# Mutating an antibody Fv against a carrier domain-containing protein

Our target is a carrier domain-containing protein from a Planctomycetota bacterium, possibly just one domain of it.

Target sequence: MVSVSQVALMIEEAIQAVPGSVDDSIRLGNLDGWDSMGLVIFIELVKEKAGAELSVHGLRACGSCADVQQLILAADSN

Starting Fv, numbered sequentially along each chain: VH: QVQLVQSGAELKKPGSSVKVSCKASGYTFTDGFMNWVKQAPGQGLEWIGRIDPEDDETHYNQDFKDKATLTVDKSTNTAYMELSSLRSEDTAVYYCARNESLYFEDWGQGTLVTVSS VL: DIQMTQSPSTLSASVGDRVTITCKASENIYKFLSWYQQKPGKAPKLLIYGASNLQTGVPSRFSGSGSGTDFTLTISSLQPDDFATYYCGQLYGSPVTFGQGTKVEVK

Predicted structure:
């Protein structure tokens, strides 16, 4: 089960941000690098780490790390 | 069915510039990234940069940020790379390559650029 | 930058040989490693993506393995068509980087 804090860390990794710069309360629309390539990397990281397959469309609709967590939980439940 | 067709070979003098084209077909042009890769004679592959056709966002290898400029024309599904202030070490084959995920699915045939005094 | 180191740089082999090429990443790239084949005067061609997934149309004698930092391309029984240069590459980190290449040539 992926926590909101783990989501924030994976986003930070996907966009190659400064360590500690992505916290679990950040608005994703304010994140530099949460764009087409950052989303591609994040999708692959989630598949690798959690086994869930996400879509770019679903991720673009998320405004927060909690939204992304819910998207991952929904994909994981099949 | 995906094709990336590049413009023909160029012979250039030092100090000039060149614009290489890469016309894409067989897929939705905005569904991925267009990348450019340099291969100097007898050498390996060196990534120059990529452009997202959706919003024209570019990312460059630091070694090429003052050398290469990447653009796209969505109306013709064509990507361009312009190389400025050409020097002899810019002599190479230049490839366009596209990715949607974390690998290059398709490559253009390459464009030889020769810089010679 | 994530540096990709291939081994060996040149490999002499005969038809029928088992060929193994290694690629080491300077930091963890999970399974986000691809292999490309290039023949003289031609563009690189994707062989394997995600470390171990065979691209459509690539012969089954090609296989890939590894994760993290250590990756391997194997040709189980070398054929005449397989004499070429092989590159590993990664798009996970920025900049995109490739190994220096491994030339597989006739013994």
């Amino acid at each position: 089960m992926v926590s909101v804090s783990q989501v924030a860390l994976m986003i930070e990794e996907a966009i190659q941000a400064v360590p500690g710069s992505v916290d679990d309360s950040i608005r994703l629309g304010n994140l530099d690098g949460w764009d087409s390539m950052g989303l591609v990397i994040f999708i692959e990281l989630v598949k690798e780490k959690a086994g869930a397959e996400l879509s770019v469309h679903g991720l673009r609709a998320c405004g927060s790390c909690a939204d992304v967590q819910q998207l991952i939980l929904a994909a994981d439940s099949n | 069915q995906v094709q990336l067709v590049q413009s023909g070979a160029e012979l250039k003098k030092p100090g000039s510039s060149v614009k290489v084209s890469c016309k894409a077909s067989g897929y939705t042009f905005t569904d991925g990234f267009m990348n450019w890769v340099k291969q100097a004679p007898g050498q390996g592959l060196e990534w120059i940069g990529r452009i997202d056709p959706e919003d024209d966002e570019t990312h460059y290898n630091q070694d090429f940020k003052d050398k290469a400029t990447l653009t796209v024309d969505k109306s013709t599904n064509t990507a361009y790379m312009e190389l400025s202030s050409l020097r002899s070490e810019d002599t190479a084959v230049y490839y366009c390559a596209r990715n949607e995920s974390l690998y290059f699915e398709d490559w253009g045939q390459g464009t030889l650029v020769t810089v010679s005094s | 930058d994530i540096q990709m180191t291939q081994s060996p740089s040149t490999l002499s082999a005969s038809v029928g040989d088992r060929v193994t090429i290694t690629c080491k990443a300077s930091e963890n790239i999970y399974k986000f490693l691809s292999w490309y084949q290039q023949k003289p005067g031609k563009a690189p061609k994707l062989l394997i993506y995600g470390a171990s997934n065979l691209q459509t149309g690539v012969p089954s004698r090609f296989s890939g393995s590894g994760s993290g930092t250590d990756f391997t391309l194997t040709i189980s029984s070398l054929q005449p068509d397989d004499f070429a240069t092989y590159y590993c590459g990664q798009l996970y980190g920025s900049p995109v980087t490739f190994g220096q290449g491994t030339k597989v040539e006739v013994k």

Every structure and binding effect here is predicted by computation, and none is measured.

## Light-chain F32E

Carrying light-chain F32E, the binder is predicted to attach far less firmly. In CDR-L1, F32 rests against target E44 and L45, whereas the glutamate cannot be placed reliably. Trading a ring for a negative charge beside E44 plausibly costs packing and adds repulsion. The starting design remains our best so far, the incumbent.

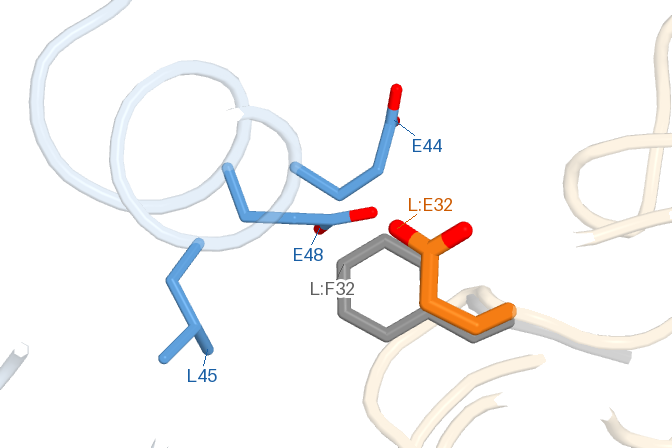
Light-chain F32E, with the old side chain gray, the new one orange, and target E44, L45 and E48 blue. Dashes in these pictures mark polar contacts in a single prediction; the text goes by what most predictions agree on, which may be fewer bonds.

## Heavy-chain L102I

When heavy-chain L102I is introduced, the modelled complex is about as tight as before. This CDR-H3 side chain keeps target E44 and exchanges V40 for I41. One hydrophobic contact seems to substitute for another, and we keep leucine.

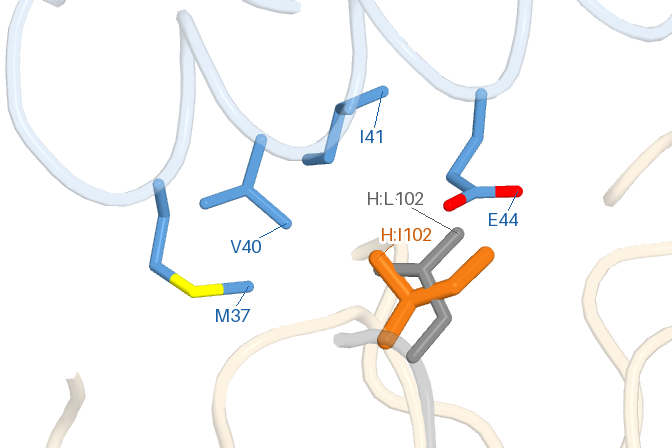
Heavy-chain L102I beside target V40, I41 and E44.

## Light-chain S94G

Light-chain S94G is predicted to leave complex formation essentially unaffected. In CDR-L3, serine only grazes target Q16, as does glycine, so the hydroxyl apparently contributes little. The incumbent stays.

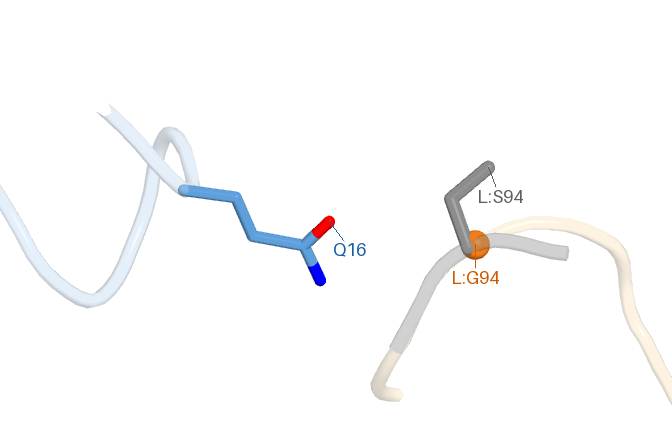
Light-chain S94G beside target Q16.

## Light-chain S94R

Following light-chain S94R, predicted binding is enhanced. Where serine hardly reaches target Q16, the long, positive arginine forms a salt bridge with target D35. That pairing may outweigh the contact lost between heavy-chain L102 and target V40. This variant becomes the incumbent.

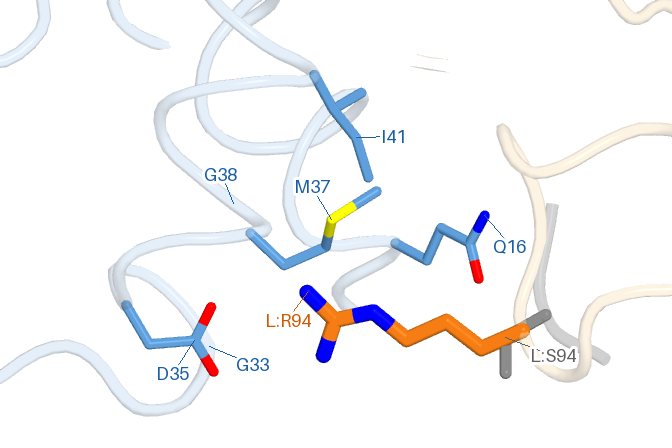
Light-chain S94R with target Q16, G33, D35 and M37.

## Heavy-chain E57H

Carrying heavy-chain E57H, the binder is expected to attach about as firmly. In CDR-H2, E57 sits close to another negative charge, target D35, and histidine replaces that repulsion with a hydrogen bond. But light-chain contacts with target L45 and Q16 are lost, perhaps cancelling the benefit. We keep E57.

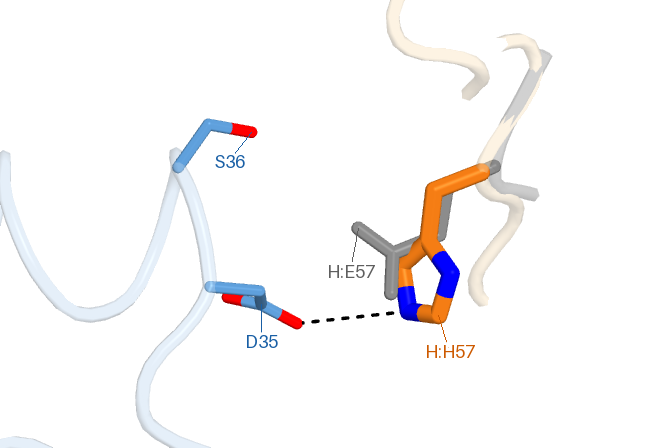
Heavy-chain E57H beside target D35 and S36.

## Light-chain Y30I

When light-chain Y30I is introduced, the computed complex is hardly different in strength. This CDR-L1 tyrosine hydrogen-bonds to target E13 and lies against E13, L45 and K49, while isoleucine merely brushes E13 and L45. So even a well-connected residue may contribute little. The incumbent keeps its tyrosine.

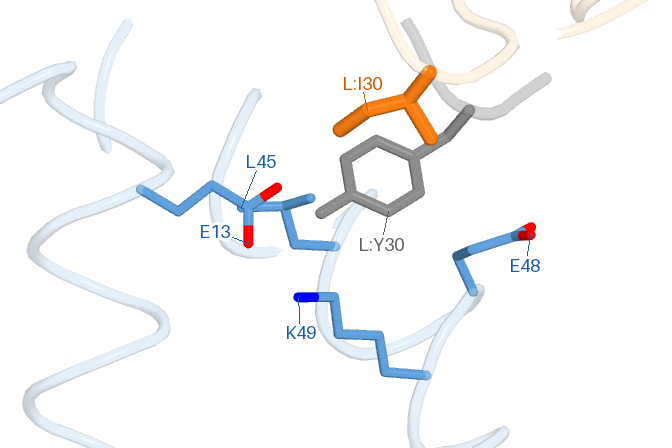
Light-chain Y30I with target E13, L45, E48 and K49.

## Heavy-chain L102F

Heavy-chain L102F is predicted to strongly disfavor complex formation. Both side chains touch target E44, but light-chain Y30 loses its packing with target L45 and K49, and light-chain Y92 its hydrogen bond to target E13. The bulkier ring may shift the interface, at a cost that new salt bridges from heavy-chain D52 and D55 to target R60 cannot cover. Leucine stays.

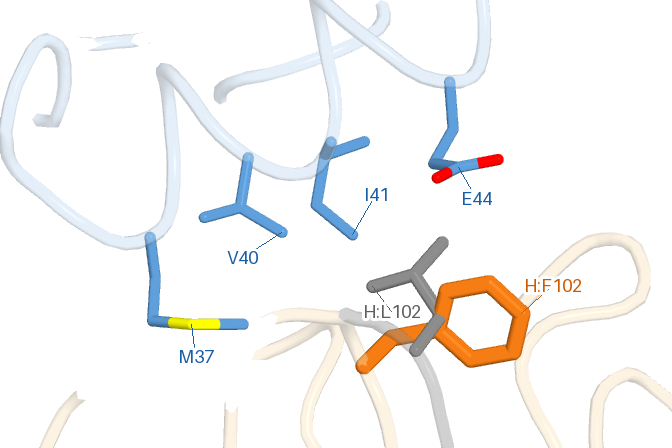
Heavy-chain L102F beside target V40, I41 and E44.

## Light-chain Y92F

Following light-chain Y92F, modelled binding is stronger. In CDR-L3, the tyrosine's hydrogen bond to target E13 disappears, as does a backbone hydrogen bond with Q16. Phenylalanine keeps target I41 and L45 and now also leans on E13. Meanwhile, heavy-chain L102 reaches target I41, and light-chain F32 reaches target E48. Removing the hydroxyl may let the surfaces fit more closely, and we carry this mutation forward.

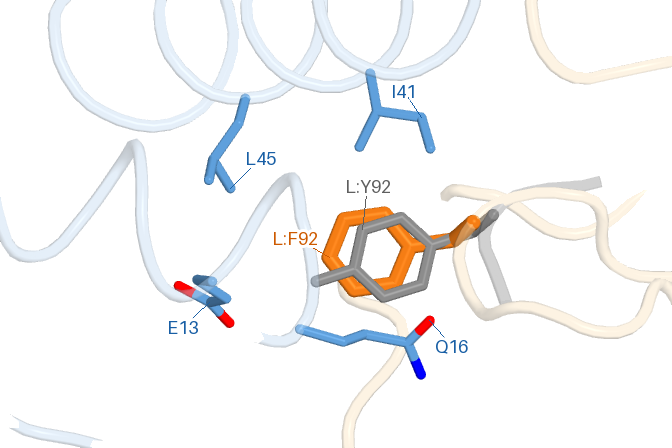
Light-chain Y92F with target E13, Q16, I41 and L45.

## Heavy-chain L102I alongside light-chain F92 and R94

Carrying heavy-chain L102I, this incumbent is predicted to attach less firmly. Both isomers contact target I41 and E44, and light-chain R94 even gains a hydrogen bond to the backbone of target G33, so the contacts don't explain the loss. A mutation that is neutral in one background can hurt in another. We retain leucine.

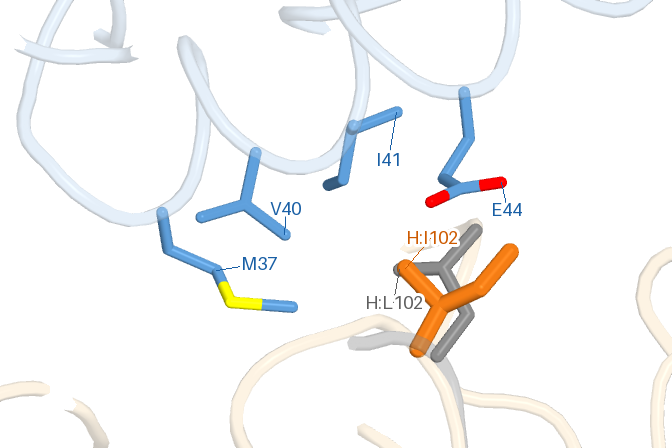
Heavy-chain L102I with target M37, V40, I41 and E44.

## Light-chain K31N and F92Y

When light-chain K31N and F92Y are introduced together, the modelled complex is weaker. In CDR-L1, N31 hydrogen-bonds to target E48, which lysine only skims. Y92 regains the backbone bond with target Q16 and keeps I41, but gives up packing against E13 and L45. Undoing the earlier gain at 92 could account for this, though K31N is untested alone. Neither mutation is kept.

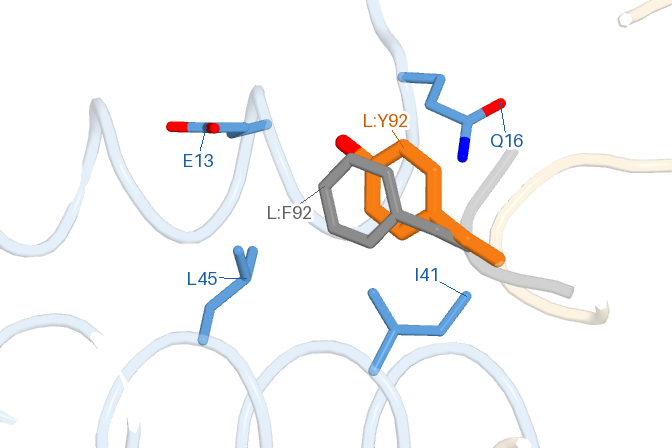
Light-chain F92Y with target E13, Q16, I41 and L45.

## Heavy-chain E57K

Heavy-chain E57K is expected to leave complex formation much as it is. Lysine turns the repulsion with target D35 into a salt bridge, but gives up glutamate's hydrogen bond to target S36. Those effects may balance, and the incumbent stands.

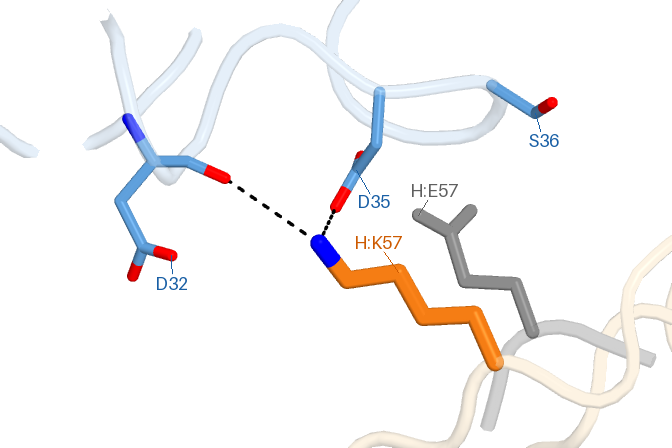
Heavy-chain E57K beside target D32, D35 and S36.

## Heavy-chain F33Y

Following heavy-chain F33Y, predicted binding is sharply reduced. This CDR-H1 ring still covers target S36, M37 and V40, and tyrosine adds a hydrogen bond to the S36 backbone. The contacts alone don't account for the drop, although stripping water from a hydroxyl can cost more than one bond repays. We keep phenylalanine.

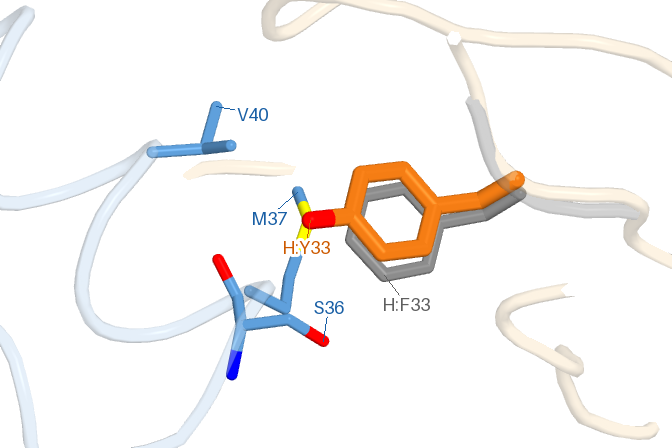
Heavy-chain F33Y beside target S36, M37 and V40.

## Light-chain F92D

Carrying light-chain F92D, the binder is expected to hold on far less firmly. Phenylalanine's packing against target E13, I41 and L45 gives way to glancing contacts with Q16 and I41. A short, charged side chain probably suits neither the hydrophobic patch nor the nearby acid. F92 stays.

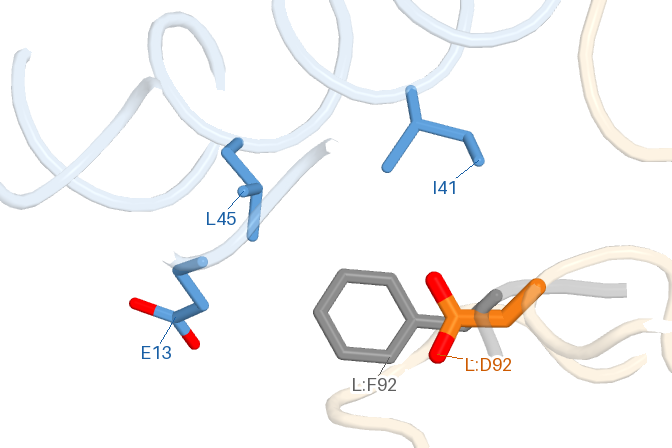
Light-chain F92D with target E13, I41 and L45.

## Heavy-chain L102I and light-chain G93A

When heavy-chain L102I and light-chain G93A are introduced, the computed complex is weaker. Isoleucine keeps target E44 but loses I41, while alanine in CDR-L3, like glycine, scarcely meets target Q16. Heavy-chain E57 and H59 also lose their hydrogen bonds to target S36 and D35, respectively. L102I alone already hurts this incumbent, so we need not blame the alanine. The pair is dropped.

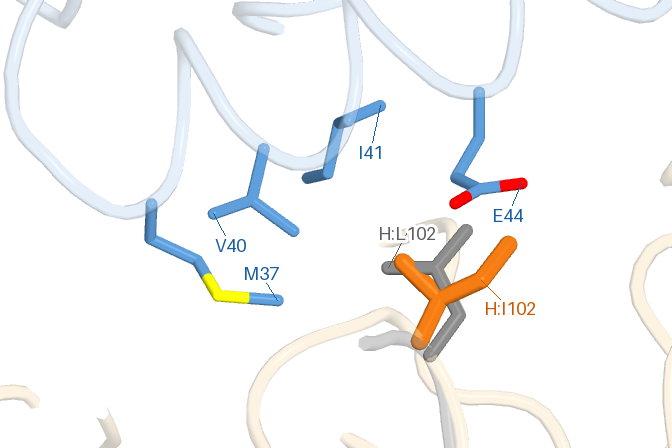
Heavy-chain L102I near target V40, I41 and E44.

## Light-chain F32S

Light-chain F32S is predicted to disfavor complex formation heavily. The ring lies along target E44 and E48, whereas serine only just reaches E44. Since neutral serine fares badly here, as glutamate does, losing the ring looks like the shared problem. We keep F32.

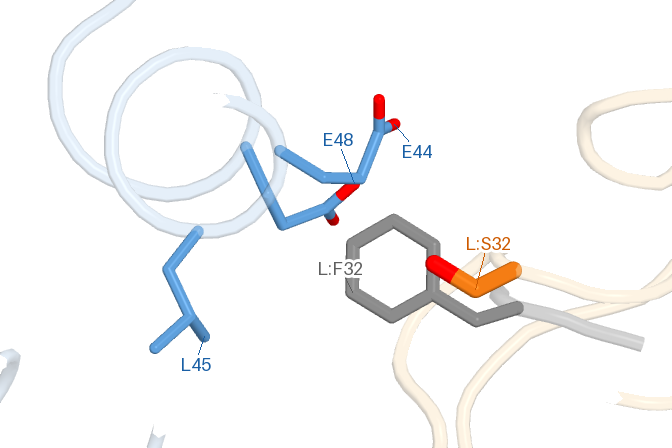
Light-chain F32S beside target E44, L45 and E48.

## Heavy-chain L102F alongside light-chain F92 and R94

Following heavy-chain L102F, modelled binding is again greatly reduced. Phenylalanine retains target E44 but loses I41. Light-chain F32 parts from target E48 and heavy-chain E57 loses its bond to target S36, though light-chain L91 gains target M37. Once more the ring seems to fit poorly, and leucine stays.

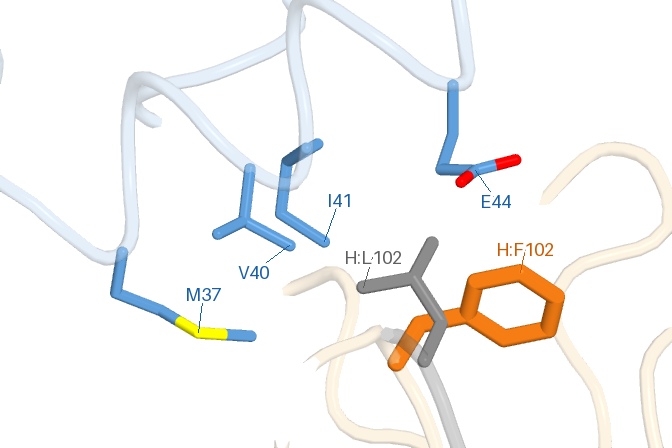
Heavy-chain L102F with target M37, V40, I41 and E44.

## Heavy-chain E57K and light-chain G93A

Carrying heavy-chain E57K and light-chain G93A, the binder is predicted to attach more firmly. In place of glutamate's repulsion with target D35 and bond to S36, lysine makes salt bridges with both D32 and D35, plus a hydrogen bond to the D32 backbone. Light-chain Y30 gains a hydrogen bond to target K49, while heavy-chain L102 loses target I41.

Remember that E57K alone is about neutral on this incumbent, so the alanine appears to matter, even though it still only grazes target Q16. It might restrict the flexibility of CDR-L3, but without G93A alone we cannot tell whether it helps independently or needs the lysine. We keep both.

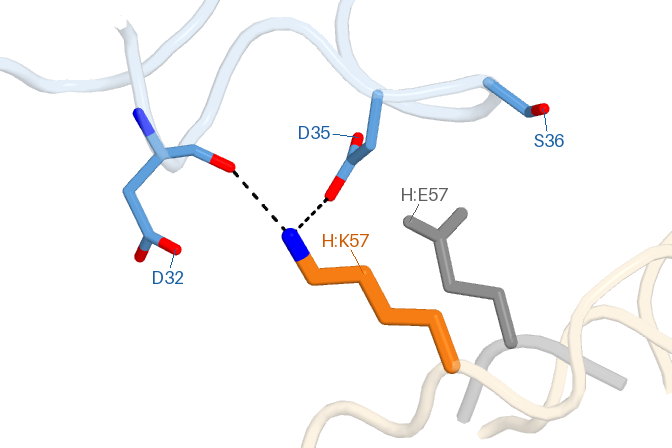
Heavy-chain E57K with target D32, D35 and S36.

## Heavy-chain E57K with light-chain Y92F, G93A and S94R

These four mutations give the best design overall. It is predicted to bind far better than the start, and its interface is modelled with confidence.

Final sequence: VH: QVQLVQSGAELKKPGSSVKVSCKASGYTFTDGFMNWVKQAPGQGLEWIGRIDPEDDKTHYNQDFKDKATLTVDKSTNTAYMELSSLRSEDTAVYYCARNESLYFEDWGQGTLVTVSS VL: DIQMTQSPSTLSASVGDRVTITCKASENIYKFLSWYQQKPGKAPKLLIYGASNLQTGVPSRFSGSGSGTDFTLTISSLQPDDFATYYCGQLFARPVTFGQGTKVEVK

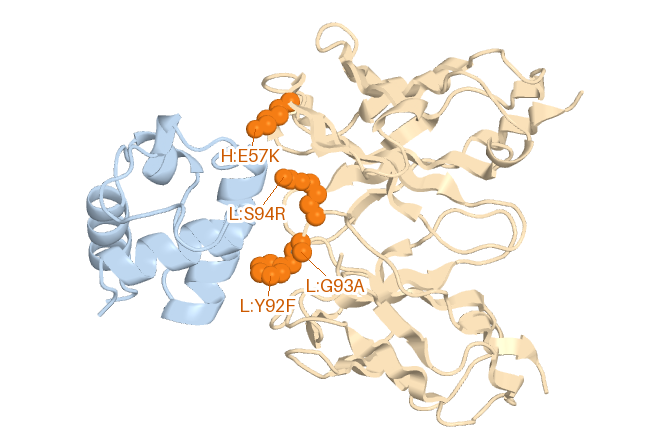
The whole final complex, with the target pale blue, the binder pale orange and the mutated side chains as orange spheres.

So what does this target want? Above all, the predictions favor three phenylalanines: heavy-chain F33 over target S36, M37 and V40, light-chain F32 along target E44, L45 and E48, and light-chain F92 against target E13, I41 and L45. At heavy-chain 102, beside target E44, they prefer leucine.

Near the acidic target loop holding D32 and D35, they favor lysine at heavy-chain 57, paired with alanine at light-chain 93, and arginine at light-chain 94. That arginine's salt bridge is absent from the final model, which shows only a backbone hydrogen bond with target Q16, so its role is less certain. Light-chain Y30 tolerates isoleucine, while heavy-chain R50, D52, H59 and S101 make contacts whose importance is untested.

The predictions argue against small or acidic replacements for the light-chain phenylalanines, against a hydroxyl on the rings at heavy-chain 33 or light-chain 92, and against phenylalanine or, less strongly, isoleucine at heavy-chain 102. On this surface, they tend to favor a well-fitted nonpolar side chain over an extra hydrogen bond.